User: How does a small protein grip a helical surface where oily side chains are bordered by mostly acidic ones? My target is a bacterial DUF4296 domain-containing protein.

Target: MKNVRDFILIFLFTGFIYGQTDYSPIPLYWKTLKSEEKEIYLFGYLTQVYDTHKSLISETGRGEFTKWYYDNRAELAYNIFDLLDTIAVTKFVGWVDDFYSHQEYRERSFPEALKYAYDRSQMKGQTLLEKYDTLMRKKKKAK

Starting minibinder: MSARRFLKKLLRQFAKLLRRGNLSPSSKEALRRLFEYLIQDPDFRPFIDEDDDDFRIVYRRLIES

Co-folded model of the target and the binder:
């Protein structure tokens, strides 16, 4: 695939069709969880990303889709666990909560929220909200 | 990509959560089910065979309690 955005949209659309008829979005579910439940949910999500990546490698090799999955899911998951060697998971969960506390982000995907939280951990002297808003404005303008 | 490295980090996070203590029964059950899923993974076997410190803590608190 030459256009990762088009591939991502097809992948998300397929998941939407199968999973969204009466199903609450993950962001809404996340808000019902207390702190320890959010930690356990995060561990479950990261485990599933790891398992899927491993299965893709073993069953299909390191082709284009396996590379896409690494770039768009698994690399972030691995980076988050490396980060958790040096920060408390409760702090990371707090940054995910911060992302979803904003009205304009309340329905955004969980991988997007994880990216925000990870980027928050890597930035000094600049608010992640300001940087994230800039990226989102560029995305809207470029459509 | 290292399966052993990933699973060790995950296991350490389980141990940290359990050491903080006082998980609700439902949260403890959720963590136990995830742990039982993980121990079925062949890549997890070395932590069992080597009696990893974090594995021992997590097993005692989730399985033996």
């Amino acid at each position: 695939m030459k256009n990762v955005r088009d591939f991502i949209l097809i992948f998300l659309f397929t998941g939407f069709i199968y999973g969204q008829t009466d199903y609450s979005p993950i962001p809404l579910y996340w808000k019902t969880l207390k702190s320890e439940e959010k930690e356990i949910y995060l561990f479950g999500y990261l485990t599933q990303v790891y398992d899927t990546h491993k299965s893709l490698i073993s069953e299909t090799g390191r082709g284009e889709f396996t590379k896409w999955y690494y770039d768009n899911r698994a690399e972030l998951a691995y980076n988050i666990f490396d980060l958790l060697d040096t920060i408390a998971v409760t702090k990371f969960v707090g940054w995910v909560d911060d992302f979803y506390s904003h009205q304009e982000y309340r329905e955004r995907s969980f991988p997007e929220a994880l990216k925000y939280a990870y980027d928050r951990s890597q930035m000094k002297g600049q608010t992640l909200l300001e940087k994230y808003d800039t990226l989102m404005r560029k995305k809207k303008k470029a459509k | 990509m290292s399966a052993r490295r990933f699973l060790k980090k995950l296991l350490r996070q389980f141990a940290k959560l359990l050491r903080r203590g006082n998980l609700s029964p439902s949260s403890k059950e959720a963590l136990r089910r995830l742990f039982e899923y993980l121990i079925q993974d062949p890549d997890f076997r070395p932590f069992i065979d080597e009696d990893d410190d974090d594995f021992r803590i997590v097993y005692r608190r989730l399985i033996e309690s």

Model: It has to cover nonpolar surface while giving nearby charges a partner or access to water. All structures and binding changes here are computed predictions, not measurements.

User: Each round alters the baseline, the best binder so far. The first changes leucine 7 to isoleucine, leucine 10 to glutamine and phenylalanine 14 to isoleucine. Leu7 has no steady partner, Leu10 and Phe14 touch target Phe43, and Leu10 also meets target Phe81.

Model: Predicted binding is sharply reduced, and no reliable pose emerges. Burying polar glutamine against aromatic rings may be costly.

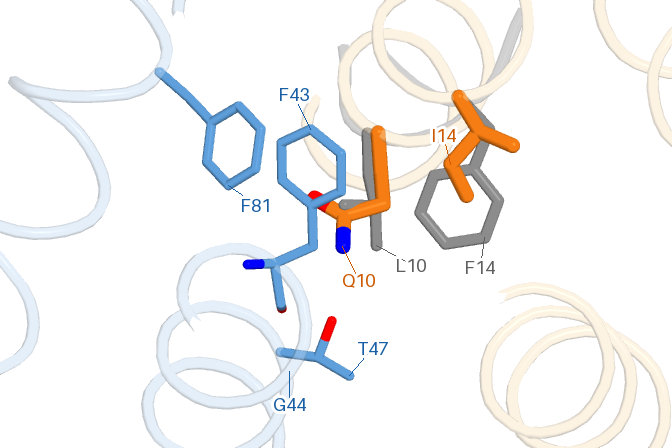
Leucine 10 to glutamine and phenylalanine 14 to isoleucine, overlaid on the earlier pose, with old side chains gray, new ones orange and target residues, including Phe43 and Phe81, blue. In every panel, a dashed line is a polar contact in that particular model; the description keeps to bonds found in a majority of the models.

User: What about tyrosine 37 to histidine? Tyr37 rests on target Thr47 and hydrogen-bonds to Asp51.

Model: This is predicted to be beneficial and becomes the baseline. His37 keeps the hydrogen bond without the Thr47 contact, so a smaller polar ring may fit better beside the acid.

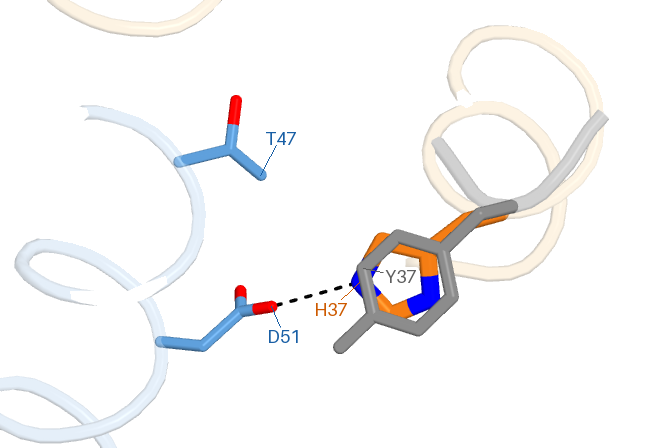
Tyrosine 37 to histidine, beside target Thr47 and Asp51.

User: Leucine 17 to isoleucine, arginine 20 to proline, aspartate 41 to proline and aspartate 43 to glutamine? Leu17 touches target Ile40, Arg20 pairs with Glu39, and both aspartates pair with Lys54.

Model: The calculation strongly disfavors them. Ile17 touches more of the target, but those salt bridges vanish, which probably outweighs the extra packing.

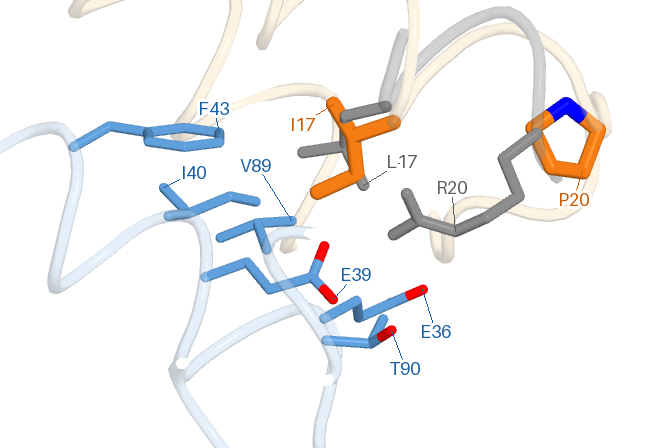
Leucine 17 to isoleucine and arginine 20 to proline, near target Glu39 and Ile40.

User: Leucine 10 to phenylalanine, leucine 17 to isoleucine, arginine 20 to glycine and aspartate 41 to proline? The originals contact target Phe43, Phe81, Ile40, Glu39 and Lys54.

Model: The predicted effect is strongly negative, with no dependable pose. Crowding at binder position 10 and the removed charges could both contribute.

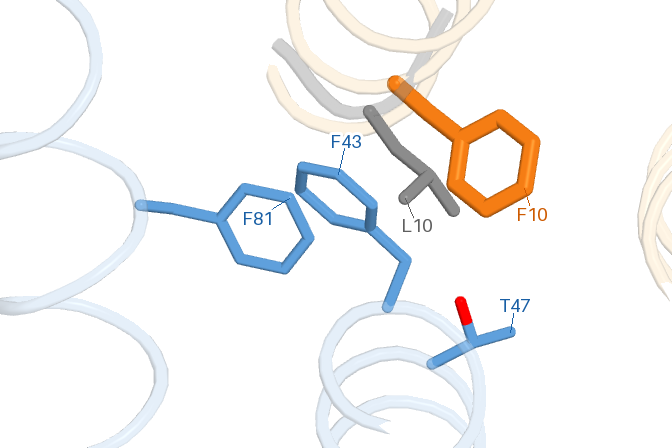
Leucine 10 to phenylalanine, near target Phe43 and Phe81.

User: Alanine 3 to proline, leucine 10 to isoleucine and asparagine 22 to glycine? Ala3 touches target Tyr50, Leu10 meets the two phenylalanines, and Asn22 grazes Glu36.

Model: These are predicted to diminish binding. Ile10 retains both partners, while Pro3 only brushes Tyr50 and may disturb the start of the binder's first helix.

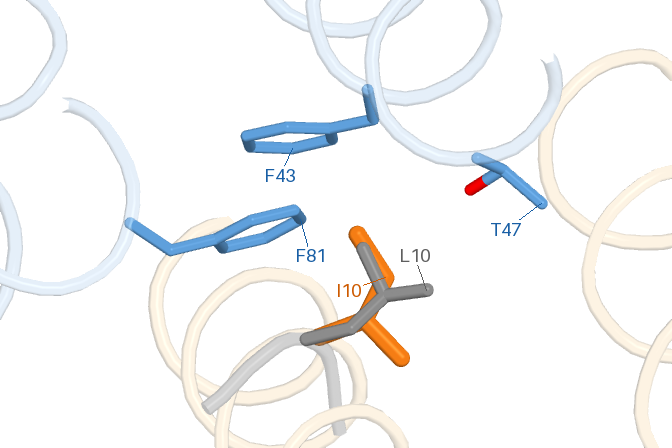
Leucine 10 to isoleucine, near target Phe43 and Phe81.

User: Arginine 4 to lysine, leucine 10 to isoleucine, glutamate 36 to isoleucine and leucine 38 to isoleucine? Leu10 has its aromatic partners, Leu38 skims target Thr47, and the others lack steady contacts.

Model: Predicted binding is reduced, although Ile10 keeps its partners and Ile38 settles against Thr47. The contacts don't explain it, but isoleucine generally suits helices less well than leucine.

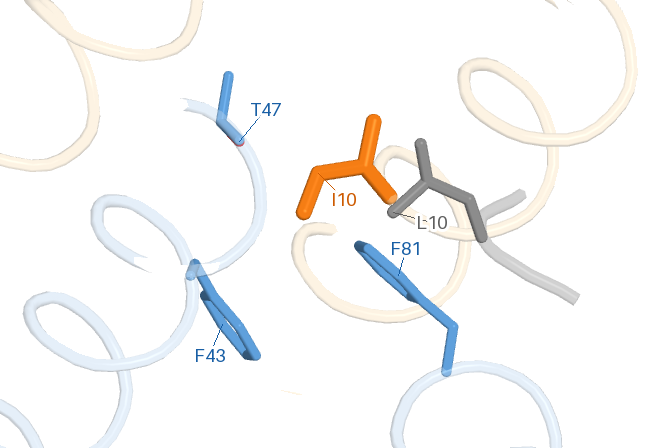
Leucine 10 to isoleucine, with target Phe43, Thr47 and Phe81.

User: Alanine 3 to leucine, arginine 5 to lysine, leucine 17 to asparagine and serine 24 to isoleucine? Their respective target partners are Tyr50, Asp82, Ile40 and Glu36.

Model: The set is predicted to be highly deleterious, and the binder cannot be placed confidently. Plausibly it misses Ser24's hydrogen-bonding hydroxyl and Leu17's nonpolar surface.

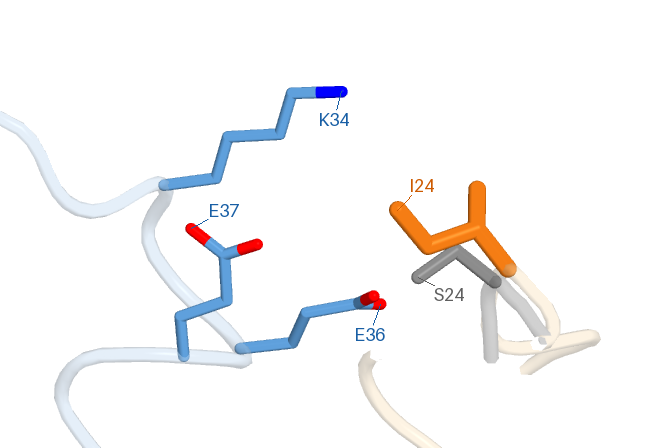
Serine 24 to isoleucine, overlaid on the earlier pose near target Glu36.

User: Leucine 17 to phenylalanine, leucine 23 to valine and serine 27 to lysine? Leu17 meets target Ile40, while the others lie against target Glu36, Ser27 with a hydrogen bond.

Model: Predicted binding is greatly reduced, leaving the pose uncertain. Phenylalanine and lysine may be too large for these spots.

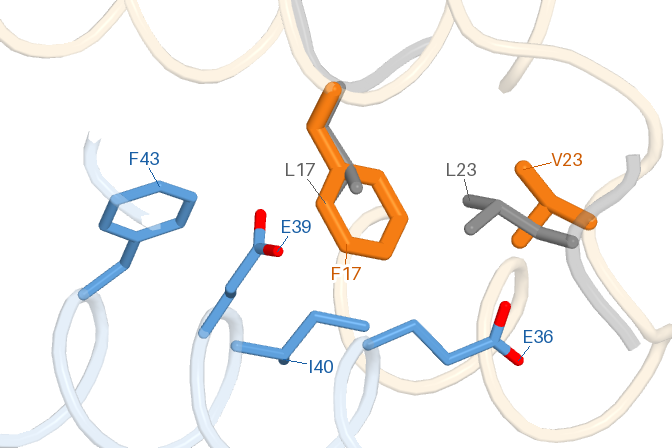
Leucine 17 to phenylalanine and leucine 23 to valine, overlaid on the earlier pose near target Glu36 and Ile40.

User: Arginine 12 to glycine, lysine 16 to arginine, leucine 38 to glycine and aspartate 43 to glutamate? Arg12 and Asp43 pair with target Asp85 and Lys54, while Lys16 and Leu38 graze target Leu84 and Thr47.

Model: The calculation disfavors this round. Arg16 hydrogen-bonds to the Leu84 backbone and Glu43 to target Tyr50, but both salt bridges go and binder Leu10 leaves target Phe43. The glycines may also loosen their helices.

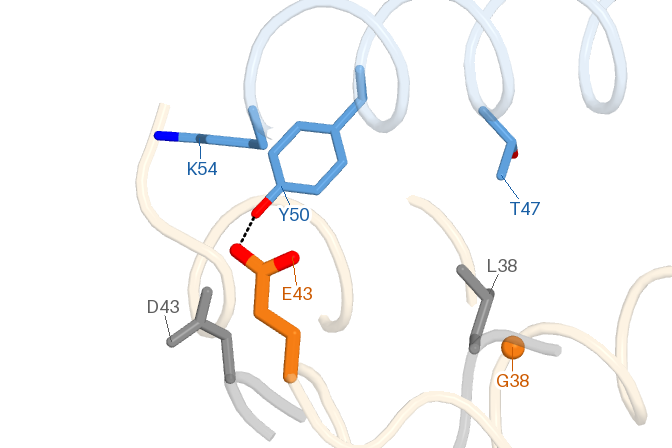
Aspartate 43 to glutamate and leucine 38 to glycine, near target Thr47, Tyr50 and Lys54.

User: Phenylalanine 6 to tyrosine, leucine 10 to tyrosine and alanine 30 to phenylalanine? Phe6 nestles among target Leu46, Thr47, Tyr50, Tyr78 and Phe81, Leu10 meets Phe43 and Phe81, and Ala30 brushes Ile40.

Model: They are predicted to diminish binding severely, and no trustworthy pose results. This largely nonpolar patch may not accommodate extra bulk and hydroxyls.

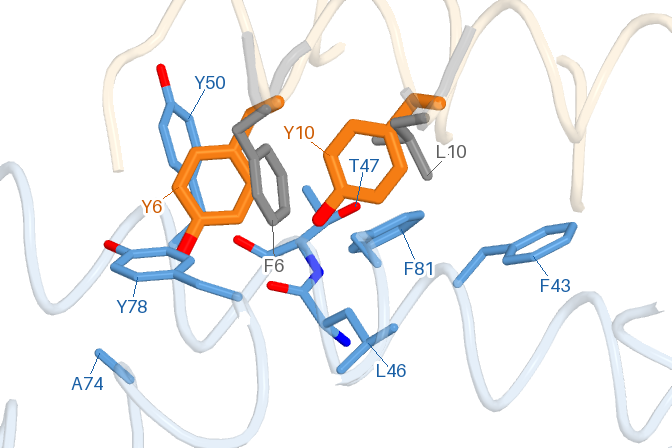
Phenylalanine 6 to tyrosine and leucine 10 to tyrosine, overlaid on the earlier pose near target Phe43, Tyr50 and Phe81.

User: Arginine 5 to lysine, lysine 8 to arginine and phenylalanine 14 to isoleucine? Arg5 pairs with target Asp82, Lys8 has no steady partner, and Phe14 touches target Phe43.

Model: Predicted binding is improved, and all three join the baseline. Lys5 loses the salt bridge and Ile14 only skims Phe43, but binder Leu10 gains target Thr47. The helix may sit better, though no single substitution can be credited.

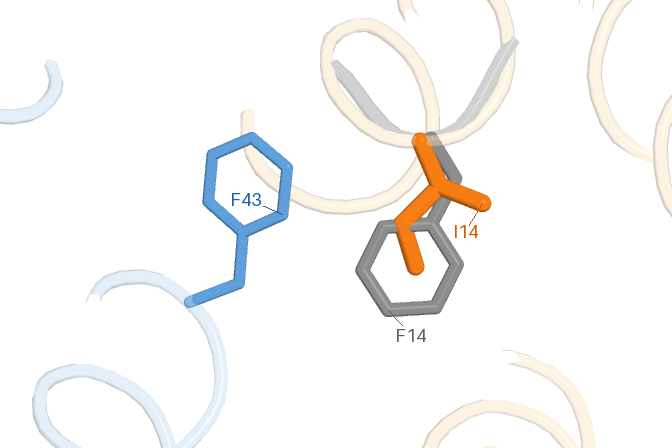
Phenylalanine 14 to isoleucine beside target Phe43, with the old binder overlaid on the new pose.

User: Methionine 1 to leucine, alanine 3 to tryptophan, leucine 17 to methionine and histidine 37 to leucine? They contact target Tyr78, Tyr50, Ile40 and Asp51, respectively.

Model: The predicted effect is large and negative. Trp3 and Met17 reach more target residues, but Leu37 cannot hydrogen-bond to Asp51, which may leave that acid poorly satisfied.

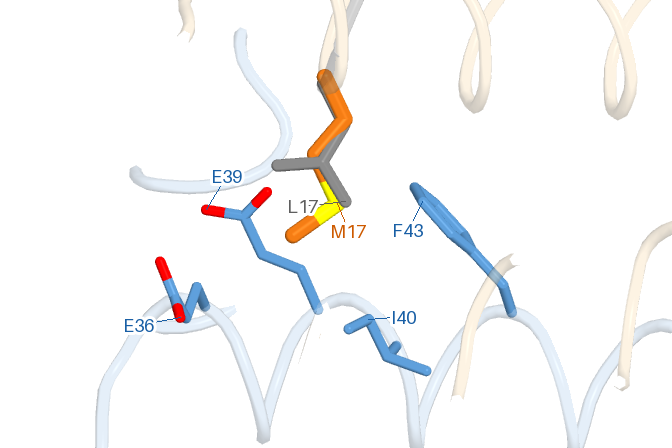
Leucine 17 to methionine, near target Glu36, Glu39 and Ile40.

User: Alanine 3 to proline, leucine 10 to isoleucine and arginine 60 to glutamate? Ala3 touches target Tyr50, Leu10 now meets Phe43, Thr47 and Phe81, and Arg60 has no lasting contact.

Model: This is predicted to be deleterious. Ile10 loses Thr47 and Pro3 scarcely reaches Tyr50, suggesting looser packing along the binder's first helix.

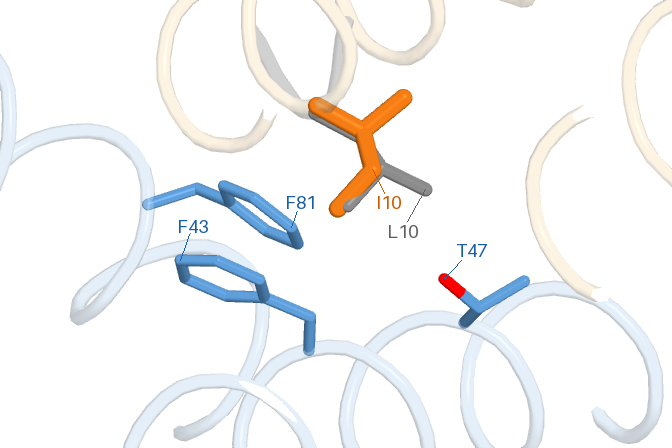
Leucine 10 to isoleucine, beside target Phe43, Thr47 and Phe81.

User: And leucine 38 to isoleucine alone? Leu38 just grazes target Thr47.

Model: It is strongly disfavored by the calculation. Ile38 still grazes Thr47, but binder Ala3 and Leu7 lose target Tyr50, and Phe6 loses target Tyr78, while other contacts form. Branching near the backbone may shift the binder's helices.

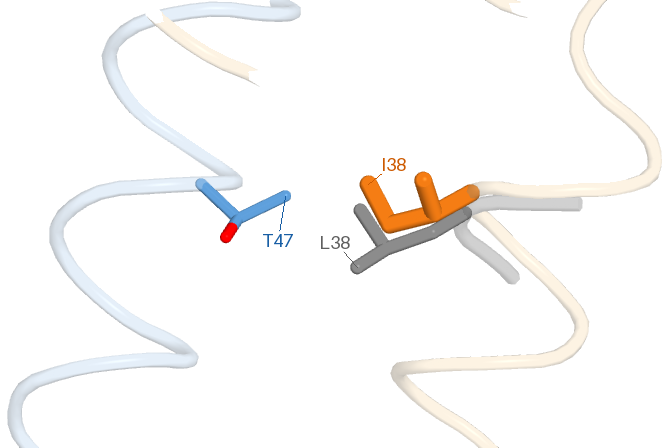
Leucine 38 to isoleucine, beside target Thr47.

User: Phenylalanine 47 to histidine? This binder loop residue has no steady target contact.

Model: Predicted binding is reduced. His47 has no partner either, though contacts around target Tyr50 rearrange. Perhaps the phenylalanine supports the binder's own fold.

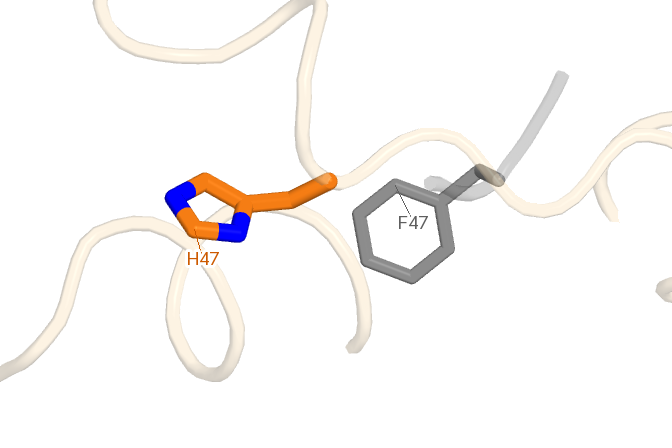
Phenylalanine 47 to histidine, with the old binder overlaid on the new pose.

User: Asparagine 22 to glycine, alanine 30 to serine, phenylalanine 44 to valine and glutamate 50 to proline? Asn22 brushes target Glu36, Ala30 brushes target Leu9 and Ile40, and the others lack steady partners.

Model: Together they are predicted to boost binding, and all enter the baseline. The new residues hardly engage the target, but binder Met1, Lys5 and Lys9 gain contacts with target Phe81, Asp82 and Asp85, respectively. Reshaped loops may be responsible. The Tyr50 and Tyr78 contacts lost with Ile38 disappear here too, so their loss alone cannot explain that earlier result.

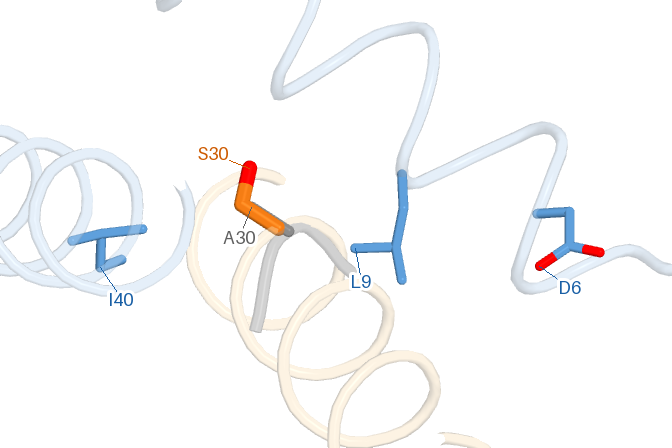
Alanine 30 to serine, near target Leu9 and Ile40.

User: Leucine 10 to isoleucine, leucine 17 to methionine and glutamine 40 to serine? Leu10 touches target Phe43 and Phe81, Leu17 meets Glu39 and Ile40, and Gln40 has no steady partner.

Model: Predicted binding is essentially unchanged, so the baseline stays. Both nonpolar replacements keep their partners, and Met17 adds target Glu36. They seem tolerable here, hinting that accompanying substitutions contributed to their earlier losses.

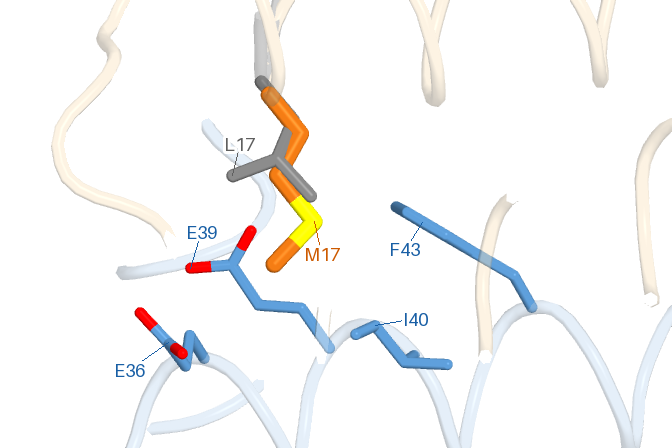
Leucine 17 to methionine, beside target Glu36, Glu39 and Ile40.

User: Histidine 37 to lysine, arginine 45 to alanine and isoleucine 57 to phenylalanine? Only His37 has a steady partner, target Asp51.

Model: The round is predicted to be neutral and is not kept. Lys37 forms a salt bridge with Asp51 and lies against target Thr47, apparently standing in for histidine.

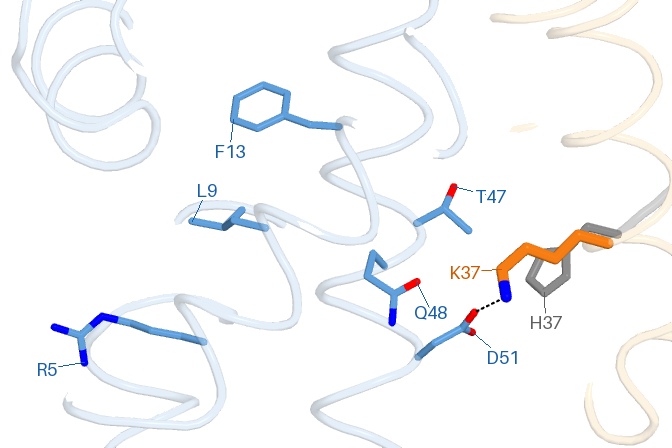
Histidine 37 to lysine, near target Thr47 and Asp51.

User: Arginine 33 to glutamine? Arg33 makes no lasting target contact.

Model: The predicted effect is negligible, and the baseline stands. Gln33 also lacks a partner, which probably explains the indifference.

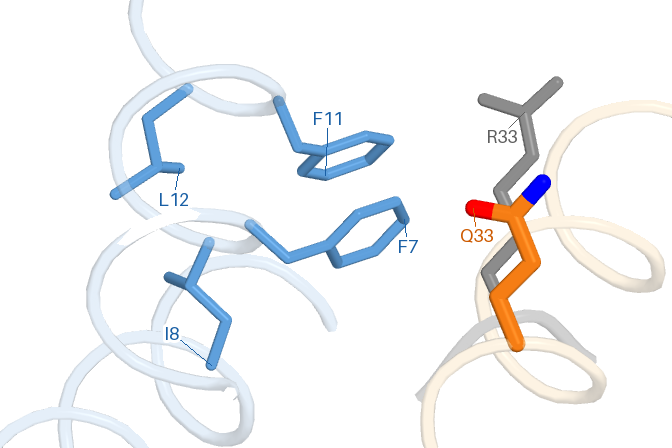
Arginine 33 to glutamine, with target Phe7, Ile8, Phe11 and Leu12.

User: Which design comes out best, and what does this target want?

Model: The best carries histidine at position 37, then Lys5, Arg8 and Ile14, then Gly22, Ser30, Val44 and Pro50. Its modelled interface is confident, and predicted binding is greatly improved over the start.

Final design: MSARKFLRKLLRQIAKLLRRGGLSPSSKESLRRLFEHLIQDPDVRPFIDPDDDDFRIVYRRLIES

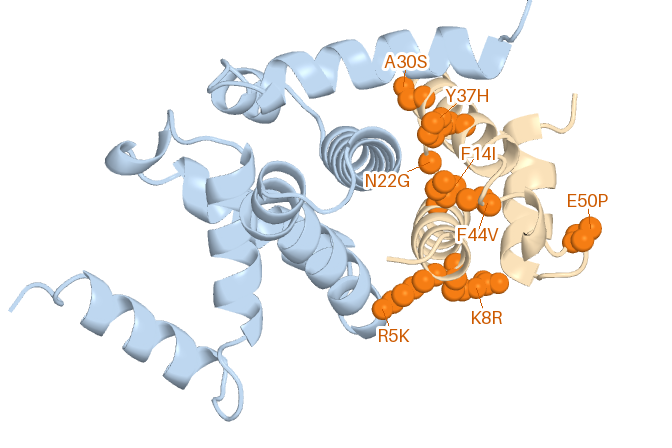
The final complex, with the target pale blue, the binder pale orange and substituted side chains as orange spheres.

The predictions favor a nonpolar center, with binder Phe6, Leu10 and Leu34 covering target Phe43, Thr47, Tyr50 and Phe81, and binder Leu17 and Leu31 covering target Ile40. Around it, they favor complementary polar groups. Binder Lys5, Lys9 and Arg12 face target Asp82 and Asp85, Arg20 pairs with target Glu39, and Asp41 and Asp43 pair with target Lys54. Binder Ser24 and Ser27 hydrogen-bond to target Glu36, and Gln13 to the target's Leu84 backbone. Histidine at binder position 37, opposite target Asp51, is the only gain traced to one substitution, and lysine appears acceptable there.

The calculation disfavors isoleucine at binder position 38 and histidine at 47, despite their minimal target contact. Less certainly, because the substitutions come in groups, it disfavors polar or aromatic residues at position 10, proline or glycine within helices, and removing the binder's partners for target Glu36, Glu39, Asp51 or Lys54.